How does a protein grip a surface where greasy side chains sit among charged ones? The site here, mostly helical, mixes isoleucine, valine and proline with lysine, arginine and acidic residues. Covering hydrophobic groups pays, but stripping water from a charge is costly unless a partner takes its place.

The target is a DUF86 domain-containing protein, or possibly one domain of it: MQRDRAYMLDIIEAAKLAVSYIENKRKEDFLNDIQCQDAVIRRLEIIGEAARRITDETMTAFPSLPWREMIGIRNIMIHEYNDVDLDIVFKTVQKDLPSLIKSLEEILK

The binder is a nanobody, and it starts as: DVQLVESGGGLVQAGGSLRLSCAASGFTFSDYPMYWGRQAPGKGREWVSGINSDGDYTAYASSVKGRFTISRDNAKNTLYLQMNNLKPEDTALYYCVKPEFSFELYLLVGEGLDYWGQGTQVTVSS

The predicted pose of the binder on its target:
């Protein structure tokens, strides 16, 4: 449980950074900015790695969170990096990560 | 309860077209990304096409890209798949699929808990 809280904090920190990297960008700007793309992808990899280390006990306790999907991010970033759809990456950061941050912060209260 | 009812399947000659529909109920359809899956005889389930909650992003499996078009009408709670230039290898039971969560992330990773309809049969004869 205490170790899982540290991993949840890691997810929150990486998610906040990814959101900050794109908050002033249109999708077209992101698609043309390789440095930003790499930075975002690195943050998503960190989210997936931290989620992979969270125990089944914690995942069962908070079933409303997309644990399997978060774990899947790491596999995509490591194994399928060149095939990743950057449009979906941008949308994930823009829409999903703020909601994920809010949910994790509520758990850690 | 989540209900997904597919329709529009049938028997069609190779090169022909079909339009599948999925009537959704039991959830706020406009909040969720959706996708189509299929299962060919003797094969496992295959992801075909996905669409985000507001319909401005679509994705396709390489085997159908350029031939199939996914769309949605959030006012009618309906998901569509327009299938053109059909081939015998497109023969399958086609399913409308709703992810458990409203996260767009499902479209990126292609896995997670989801709800599948009963399916509609598409048979393409040579």
């Amino acid at each position: 449980m205490q170790r899982d809280r540290a991993y949840m904090l890691d997810i929150i920190e990486a998610a906040k950074l990814a959101v900050s990297y794109i908050e002033n960008k249109r999708k077209e700007d992101f698609l043309n900015d390789i440095q930003c793309q790499d930075a975002v992808i690195r943050r998503l990899e960190i989210i997936g790695e931290a989620a992979r280390r969270i125990t089944d006990e914690t995942m069962t306790a908070f079933p409303s969170l997309p644990w399997r999907e978060m774990i899947g991010i790491r596999n995509i970033m490591i194994h399928e990096y060149n095939d990743v759809d950057l449009d979906i990456v941008f949308k994930t950061v823009q829409k999903d990560l703020p909601s994920l941050i809010k949910s994790l912060e509520e758990i850690l209260k | 309860d989540v209900q997904l009812v597919e329709s529009g399947g049938g028997l069609v000659q190779a090169g022909g077209s079909l339009r599948l529909s999925c009537a959704a109920s039991g959830f706020t359809f406009s909040d969720y990304p959706m996708y189509w899956g299929r299962q060919a005889p003797g094969k496992g389930r295959e992801w075909v096409s996905g669409i985000n909650s507001d319909g401005d992003y679509t994705a396709y499996a390489s085997s159908v890209k350029g031939r199939f078009t996914i769309s949605r009408d959030n006012a009618k709670n309906t998901l569509y798949l327009q299938m053109n230039n059909l081939k015998p290898e497109d023969t399958a039971l086609y399913y409308c699929v709703k992810p458990e969560f409203s996260f767009e992330l499902y479209l990126l990773v292609g896995e997670g808990l989801d709800y599948w309809g009963q399916g509609t049969q598409v048979t393409v004869s040579s």

Numbering runs sequentially along each chain, with no antibody scheme. Every structure and every shift in binding here comes from computation, not experiment. Replacements are always in the binder, and each variant is compared with the current lead, the best design so far.

## Variant 1: positions 58 and 103

T58->K + F103->Y, in CDR2 and CDR3 respectively, comes out far ahead in the prediction. The starting nanobody cannot be placed reliably on the target. Now Y103 rests against the target's P66 and D96, while K58 finds no lasting partner. Tyrosine suits such a mixed patch, offering both a ring and a hydroxyl, but we cannot divide the credit. This pair becomes the current lead.

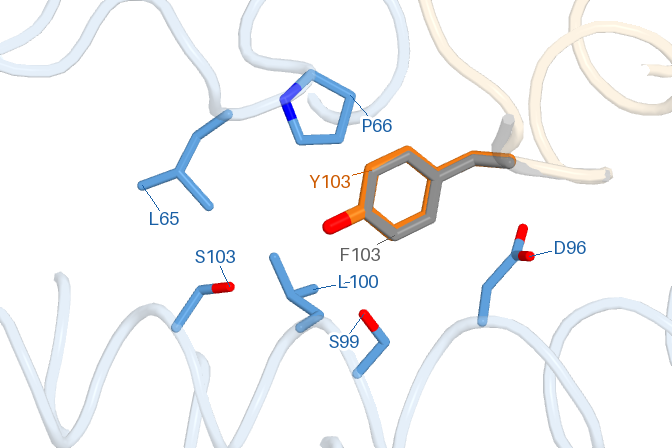
F103->Y near target P66, D96 and L100, with the old side chain gray, the new one orange and target residues blue. Dashes in these pictures mark polar contacts in a single prediction; some don't hold up in repeat predictions, and the text doesn't count them.

## Variant 2: position 56

D56->L, in CDR2, is far inferior by the score. The aspartate only grazes target K91, and leucine makes no stable contact. Binder S53 also loses its hydrogen bond to target K95. Removing an acid near lysines may cost something in this setting, though such slight contact hardly explains so large a drop.

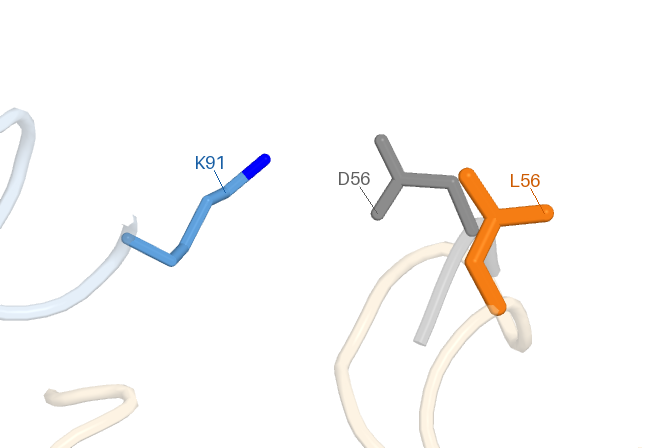
D56->L beside target K91.

## Variant 3: position 111

E111->D, in CDR3, is predicted to be very harmful. Glutamate only brushes target E69, G72 and N75, yet with the same charge on a shorter chain, the nanobody has no dependable placement. The contacts do not tell us why.

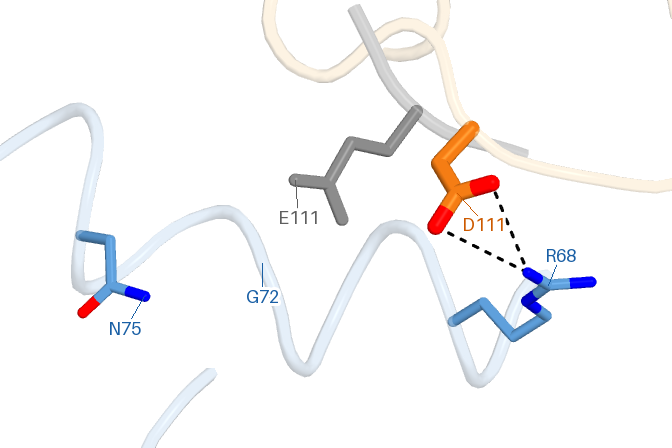
E111->D near target R68, G72 and N75.

## Variant 4: position 57

Y57->G, in CDR2, is predicted to be harmless, scoring about level. Tyrosine hydrogen-bonds to target D85 and lies against D85, D87 and I88; glycine just skims the last two. Elsewhere, binder D56 gains a salt bridge to target K27, and binder Y106 and L108 reach E69 and T92, while binder S53 and F101 let go of K95 and L65. Gains may simply offset losses. The current lead stays.

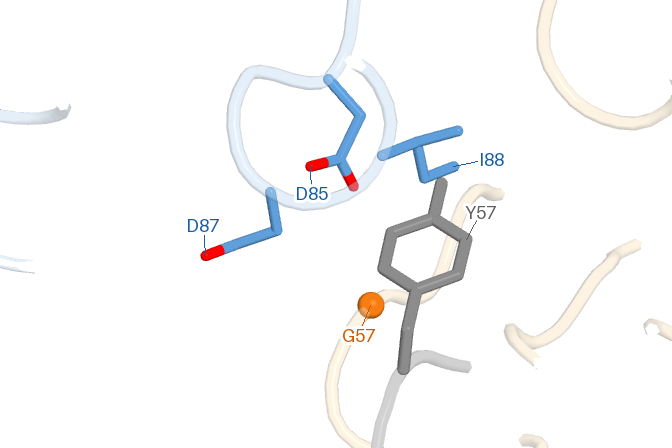
Y57->G beside target D85, D87 and I88.

## Variant 5: positions 57, 102 and 105

Y57->G + S102->T + L105->I comes out ahead in the prediction. In CDR3, T102 makes a backbone hydrogen bond to target K95, where serine had no steady partner. I105 trades target M70 for P66, keeping E69, I73, T92 and a backbone hydrogen bond to D96. Binder Y103 now hydrogen-bonds to the target's S64 backbone, binder K58 gains a backbone bond to D85, and binder D56 pairs with K27, although S53 and F101 lose contacts.

Since G57 alone was neutral, the two beta-branched residues plausibly help by shaping the loop, though neither is tested alone. We carry all three forward.

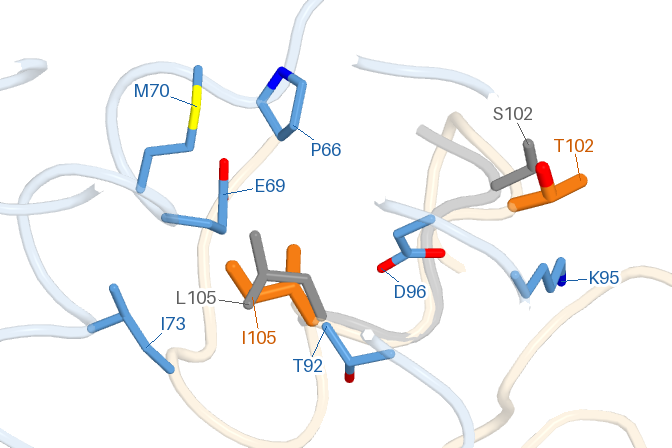
L105->I and S102->T among target P66, E69, M70, I73, T92, K95 and D96.

## Variant 6: positions 103 and 106

By the score, the CDR3 pair Y103->F + Y106->L is far inferior. Phenylalanine keeps target P66 and D96 and adds L100, but has no hydroxyl for the S64 backbone. L106 still meets target E69. Binder F101 gains contacts, while I105 loses E69 and its backbone bond to D96, and L108 loses V89. The missing hydroxyl may unseat the loop, but L106 could also be responsible.

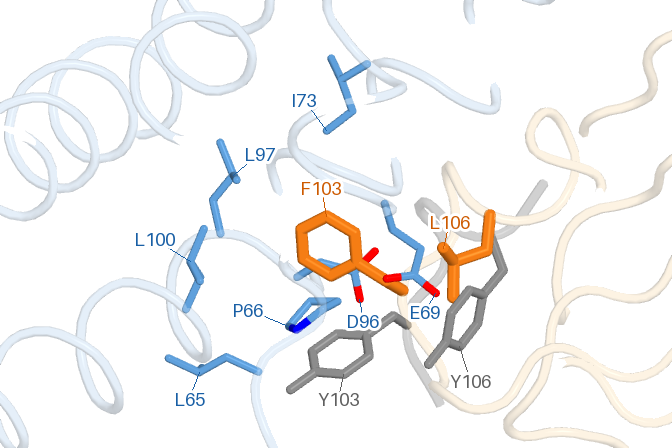
Y103->F and Y106->L near target P66, E69, D96 and L100.

## Variant 7: positions 56 and 111

D56->L + E111->D is superior by the score. L56 gives up the salt bridge to target K27 and only skims K27 and D87. D111 brushes target R68, without glutamate's light touch on E69. The gains lie elsewhere in CDR2: binder N52 settles against target I88 and K91, and binder D54 against K91.

Notice that each replacement alone was predicted to be very harmful in the earlier lead. Either the changed surroundings or the pairing matters, and we cannot tell which. Both join the current lead.

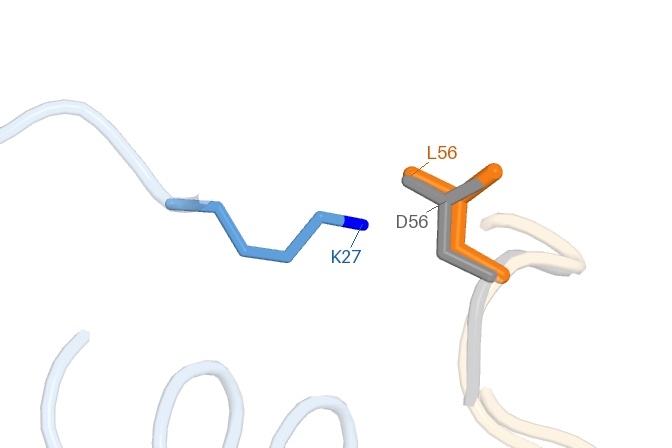
D56->L beside target K27.

## Variant 8: positions 57 and 110

G57->V + G110->A falls far behind in the prediction. The CDR2 glycine sits lightly by target D85, D87 and I88, the CDR3 glycine by R68 and E69. With both replaced, the binding arrangement becomes uncertain. Either site may need glycine's small size or backbone freedom, although position 57 held tyrosine in an earlier lead.

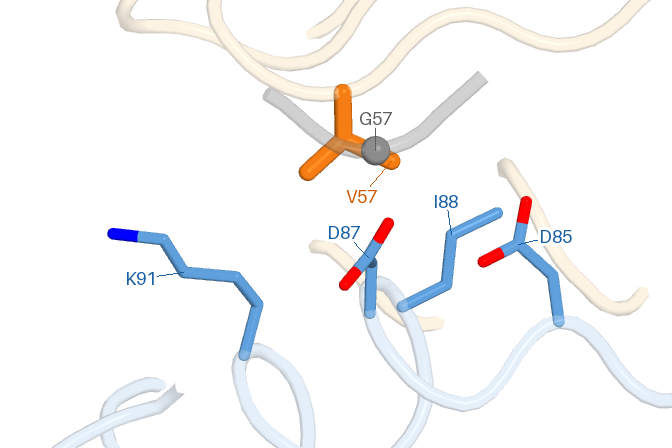
G57->V near target D85, D87, I88 and K91.

## Variant 9: positions 54, 101 and 112

The prediction puts D54->E + F101->M + G112->S far behind. In CDR2, D54 forms a salt bridge with target K91; in CDR3, F101 leans on target S64, and G112 skirts R68 and E69. The variant yields no trustworthy complex. A longer acid might misplace the charge, but losing the ring or the glycine could matter as much.

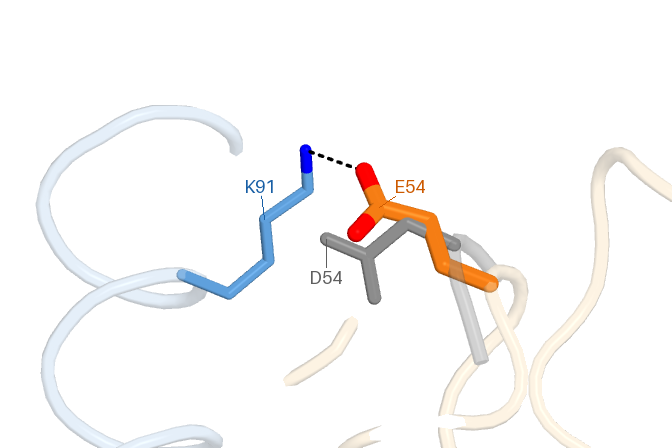
D54->E beside target K91.

## Variant 10: positions 107 and 111

L107->F + D111->E, both in CDR3, is predicted to do great harm. L107 nestles against target I88 and D111 grazes R68; afterward the nanobody cannot be placed with confidence. Earlier leads carried E111, which makes the bulky ring a suspect, but variant 7 warns us that context matters.

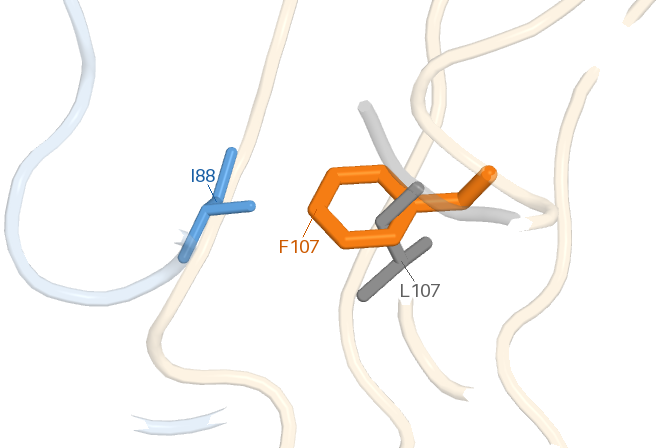
L107->F beside target I88.

## Variant 11: positions 53 and 103

S53->A + Y103->L is far inferior by the score. S53, in CDR2, only brushes target K91 and K95, whereas Y103 covers P66 and D96 and bonds to the S64 backbone. With both hydroxyls and the ring gone, no convincing complex emerges. The tyrosine has more to lose, so it is the likelier cause.

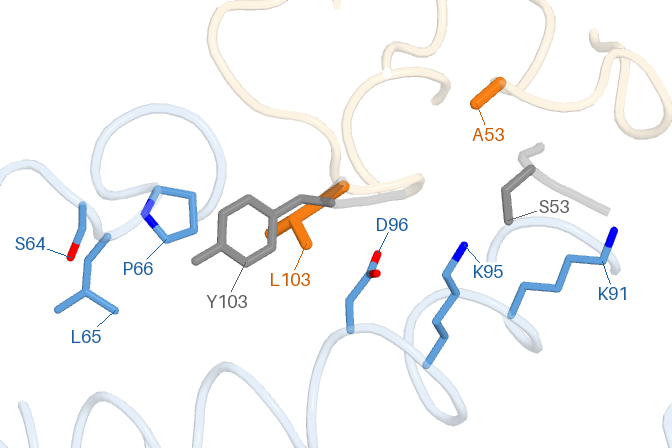
Y103->L and S53->A near target S64, P66, K91, K95 and D96.

## Variant 12: positions 103 and 105

In the prediction, Y103->G + I105->T comes out far behind. Glycine removes the ring from target P66, and threonine puts a smaller, polar group where isoleucine meets target E69, I73 and T92. The docking becomes unreliable, plausibly because CDR3 gives up hydrophobic surface at both places.

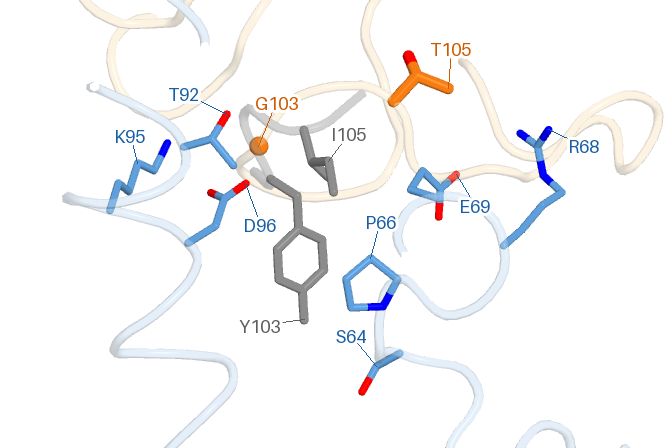
I105->T and Y103->G near target S64, P66, E69, T92 and D96, with the variant laid onto the earlier design's pose.

## Variant 13: positions 108 and 110

L108->F + G110->D, in CDR3, is predicted to be strongly harmful. Leucine contacts target I88 and V89, and phenylalanine adds I73, I76, V84 and T92. But D110 loses glycine's light contact with target R68 and E69, binder D54 and V109 slip from K91 and I73, and Y103 loses its bond to S64. The ring may wedge the loop out, or target E69 may repel the new acid. More contact at one residue need not improve the whole.

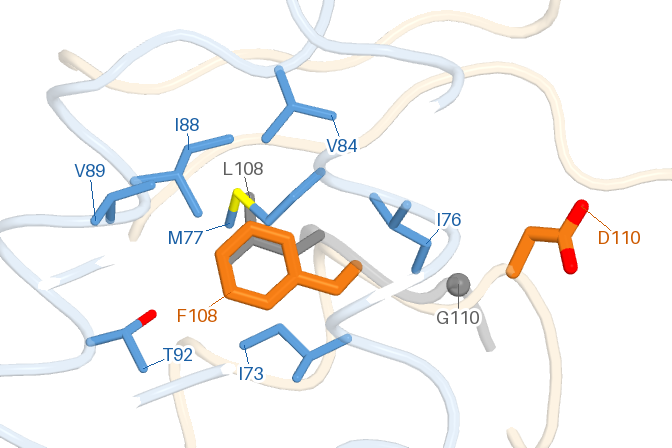
L108->F among target I73, I76, V84, I88, V89 and T92.

## Variant 14: position 111

D111->T is predicted to be helpful. Aspartate only grazes target R68; threonine sits against both R68 and E69 and hydrogen-bonds to E69. Binder L108 also gains target T92. This replacement stands alone, so the credit is its own: a neutral hydroxyl can probably approach a glutamate that would repel another acid. T111 enters the current lead.

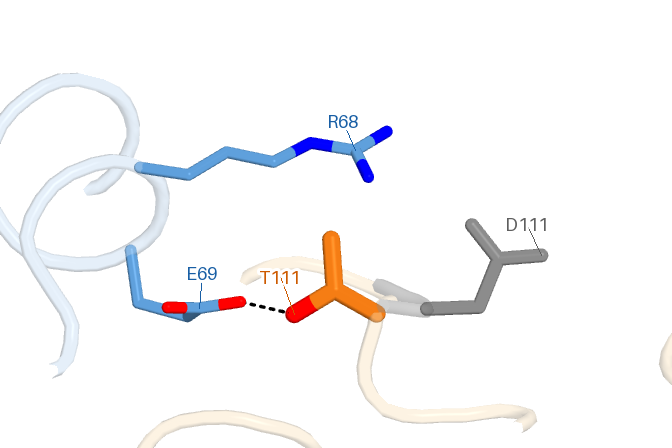
D111->T beside target R68 and E69.

## Variant 15: positions 103, 104 and 106

Y103->W + E104->D + Y106->K, all in CDR3, is greatly inferior by the score. E104 normally lies against target K91, K95 and D96, with a salt bridge to K95 and a backbone hydrogen bond to D96. Y103 bonds to target S64 and Y106 rests on E69. The variant has no reliable placement. Aspartate may fall short of the lysine, or tryptophan crowd its site; a positive charge offered to E69 does not rescue the combination.

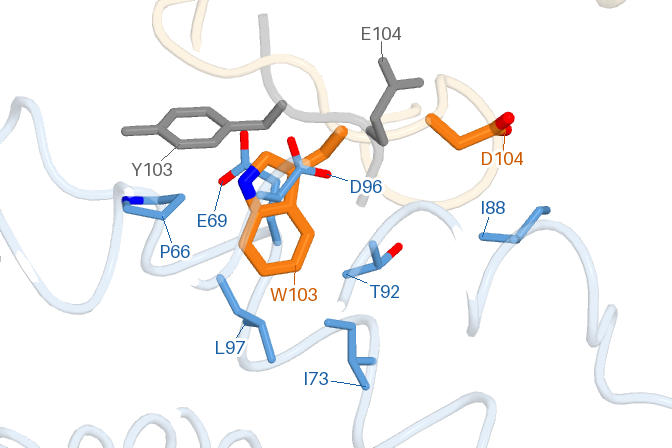
Y103->W and E104->D near target P66, E69, T92 and D96.

## Variant 16: positions 53 and 103

S53->R + Y103->I lands far behind in the prediction. Arginine brings positive charge to a CDR2 position near target K91 and K95, and isoleucine cannot reproduce tyrosine's bond to S64 or its flat face against P66. Either could explain why the modelled complex is now uncertain.

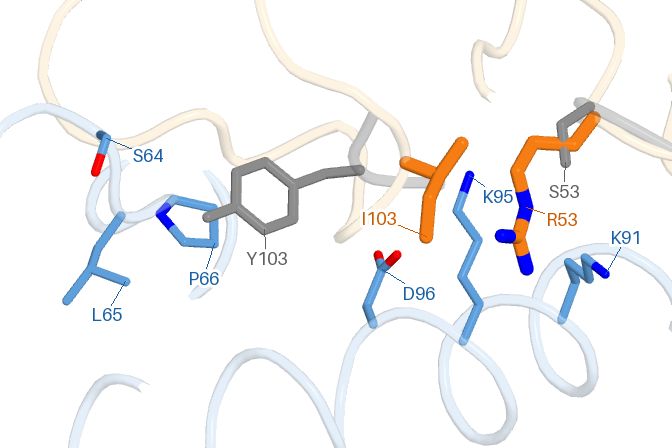
Y103->I and S53->R near target S64, P66, K91, K95 and D96, with the variant laid onto the earlier design's pose.

## Variant 17: position 107

L107->V is predicted to be very harmful. Valine still touches target I88, but over in CDR2, N52 loses target I88 and K91, and D54 no longer lies against K91. Leucine's length may seat CDR3 so that both loops can engage. Together with the phenylalanine variant, this suggests a narrow size preference.

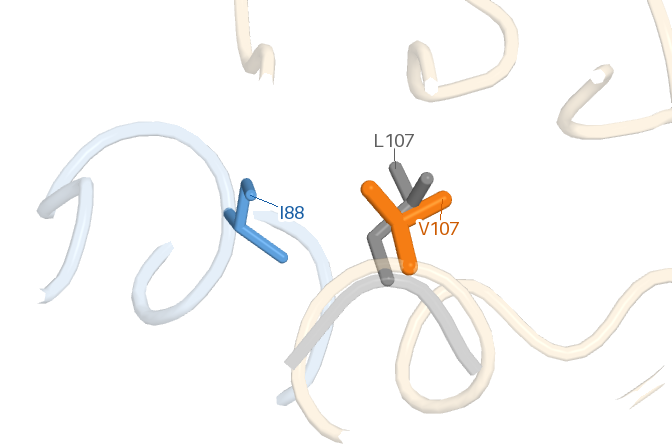
L107->V beside target I88.

## Variant 18: positions 57 and 108

By the score, G57->L + L108->M is much inferior. L108 fits among target I73, I88, V89 and T92, while G57 skims D85, D87 and I88. The variant cannot be docked with any certainty. Flexible methionine may fill the hydrophobic patch less snugly, or leucine may crowd CDR2.

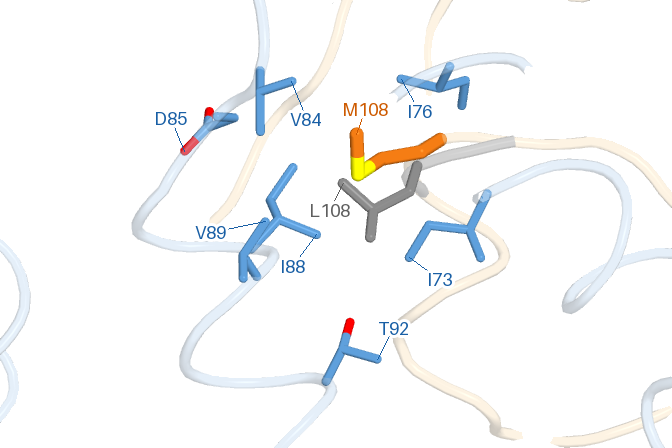
L108->M among target I73, I76, V84, I88, V89 and T92.

## Variant 19: position 52

N52->Y comes out far behind in the prediction. This CDR2 asparagine tucks against target I88 and K91, and tyrosine alone is enough to leave the complex ill defined. The space probably cannot take a large ring.

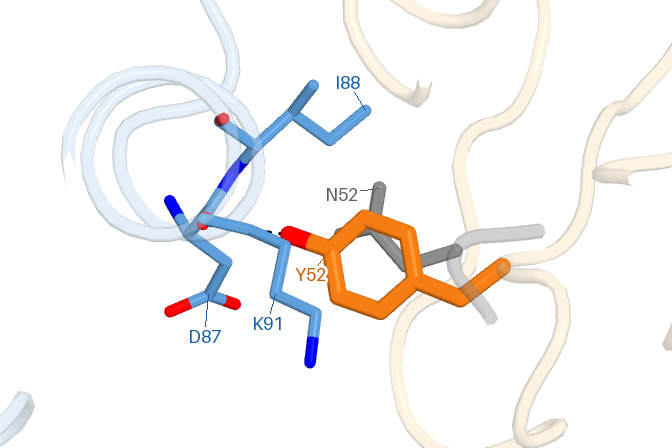
N52->Y near target D87, I88 and K91.

## What this target wants

The best design overall is variant 14, far ahead of the start in the prediction and with a confidently modelled interface. Relative to the start, it carries D56->L + Y57->G + T58->K + S102->T + F103->Y + L105->I + E111->T.

Its sequence is: DVQLVESGGGLVQAGGSLRLSCAASGFTFSDYPMYWGRQAPGKGREWVSGINSDGLGKAYASSVKGRFTISRDNAKNTLYLQMNNLKPEDTALYYCVKPEFTYEIYLLVGTGLDYWGQGTQVTVSS

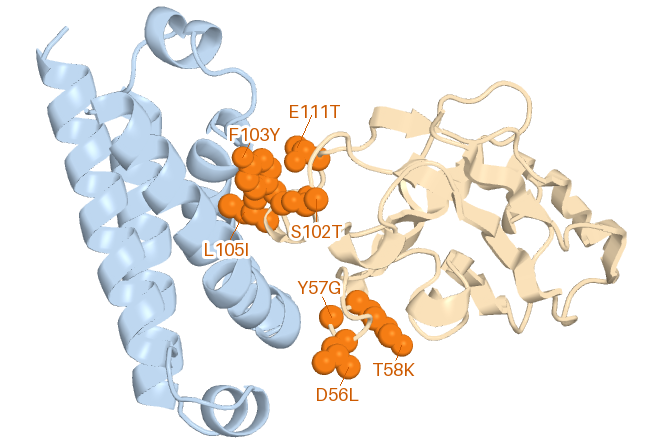
The whole final complex, target pale blue and binder pale orange, with side chains that differ from the start as orange spheres.

The predictions favor an aliphatic core in CDR3. Binder I105, L107, L108 and V109 together cover target I73, I88, V89 and T92, and shape seems to count, most clearly for leucine at 107.

Around that core, they favor matched polar groups. Binder Y103 supplies a ring for target P66 and a hydroxyl for the S64 backbone. Acids meet the target's lysines, E104 with K95, and D54 with K27 and K91. Neutral T111 bonds to target E69, where Y106 also rests. A compact N52 fits by target I88 and K91. Backbone hydrogen bonds link binder D31 and T102 to K95, E104 and I105 to D96, and K58 to D85.

The predictions argue against a large ring at 52, valine at 107, and an acid at 111 where threonine can serve. Variants that remove Y103, replace L108, or fill in the glycines at 57 and 110 also fall behind, though always with other replacements, so those cautions are softer. And as positions 56 and 111 show, a replacement's predicted effect holds only for the design in which it is tried.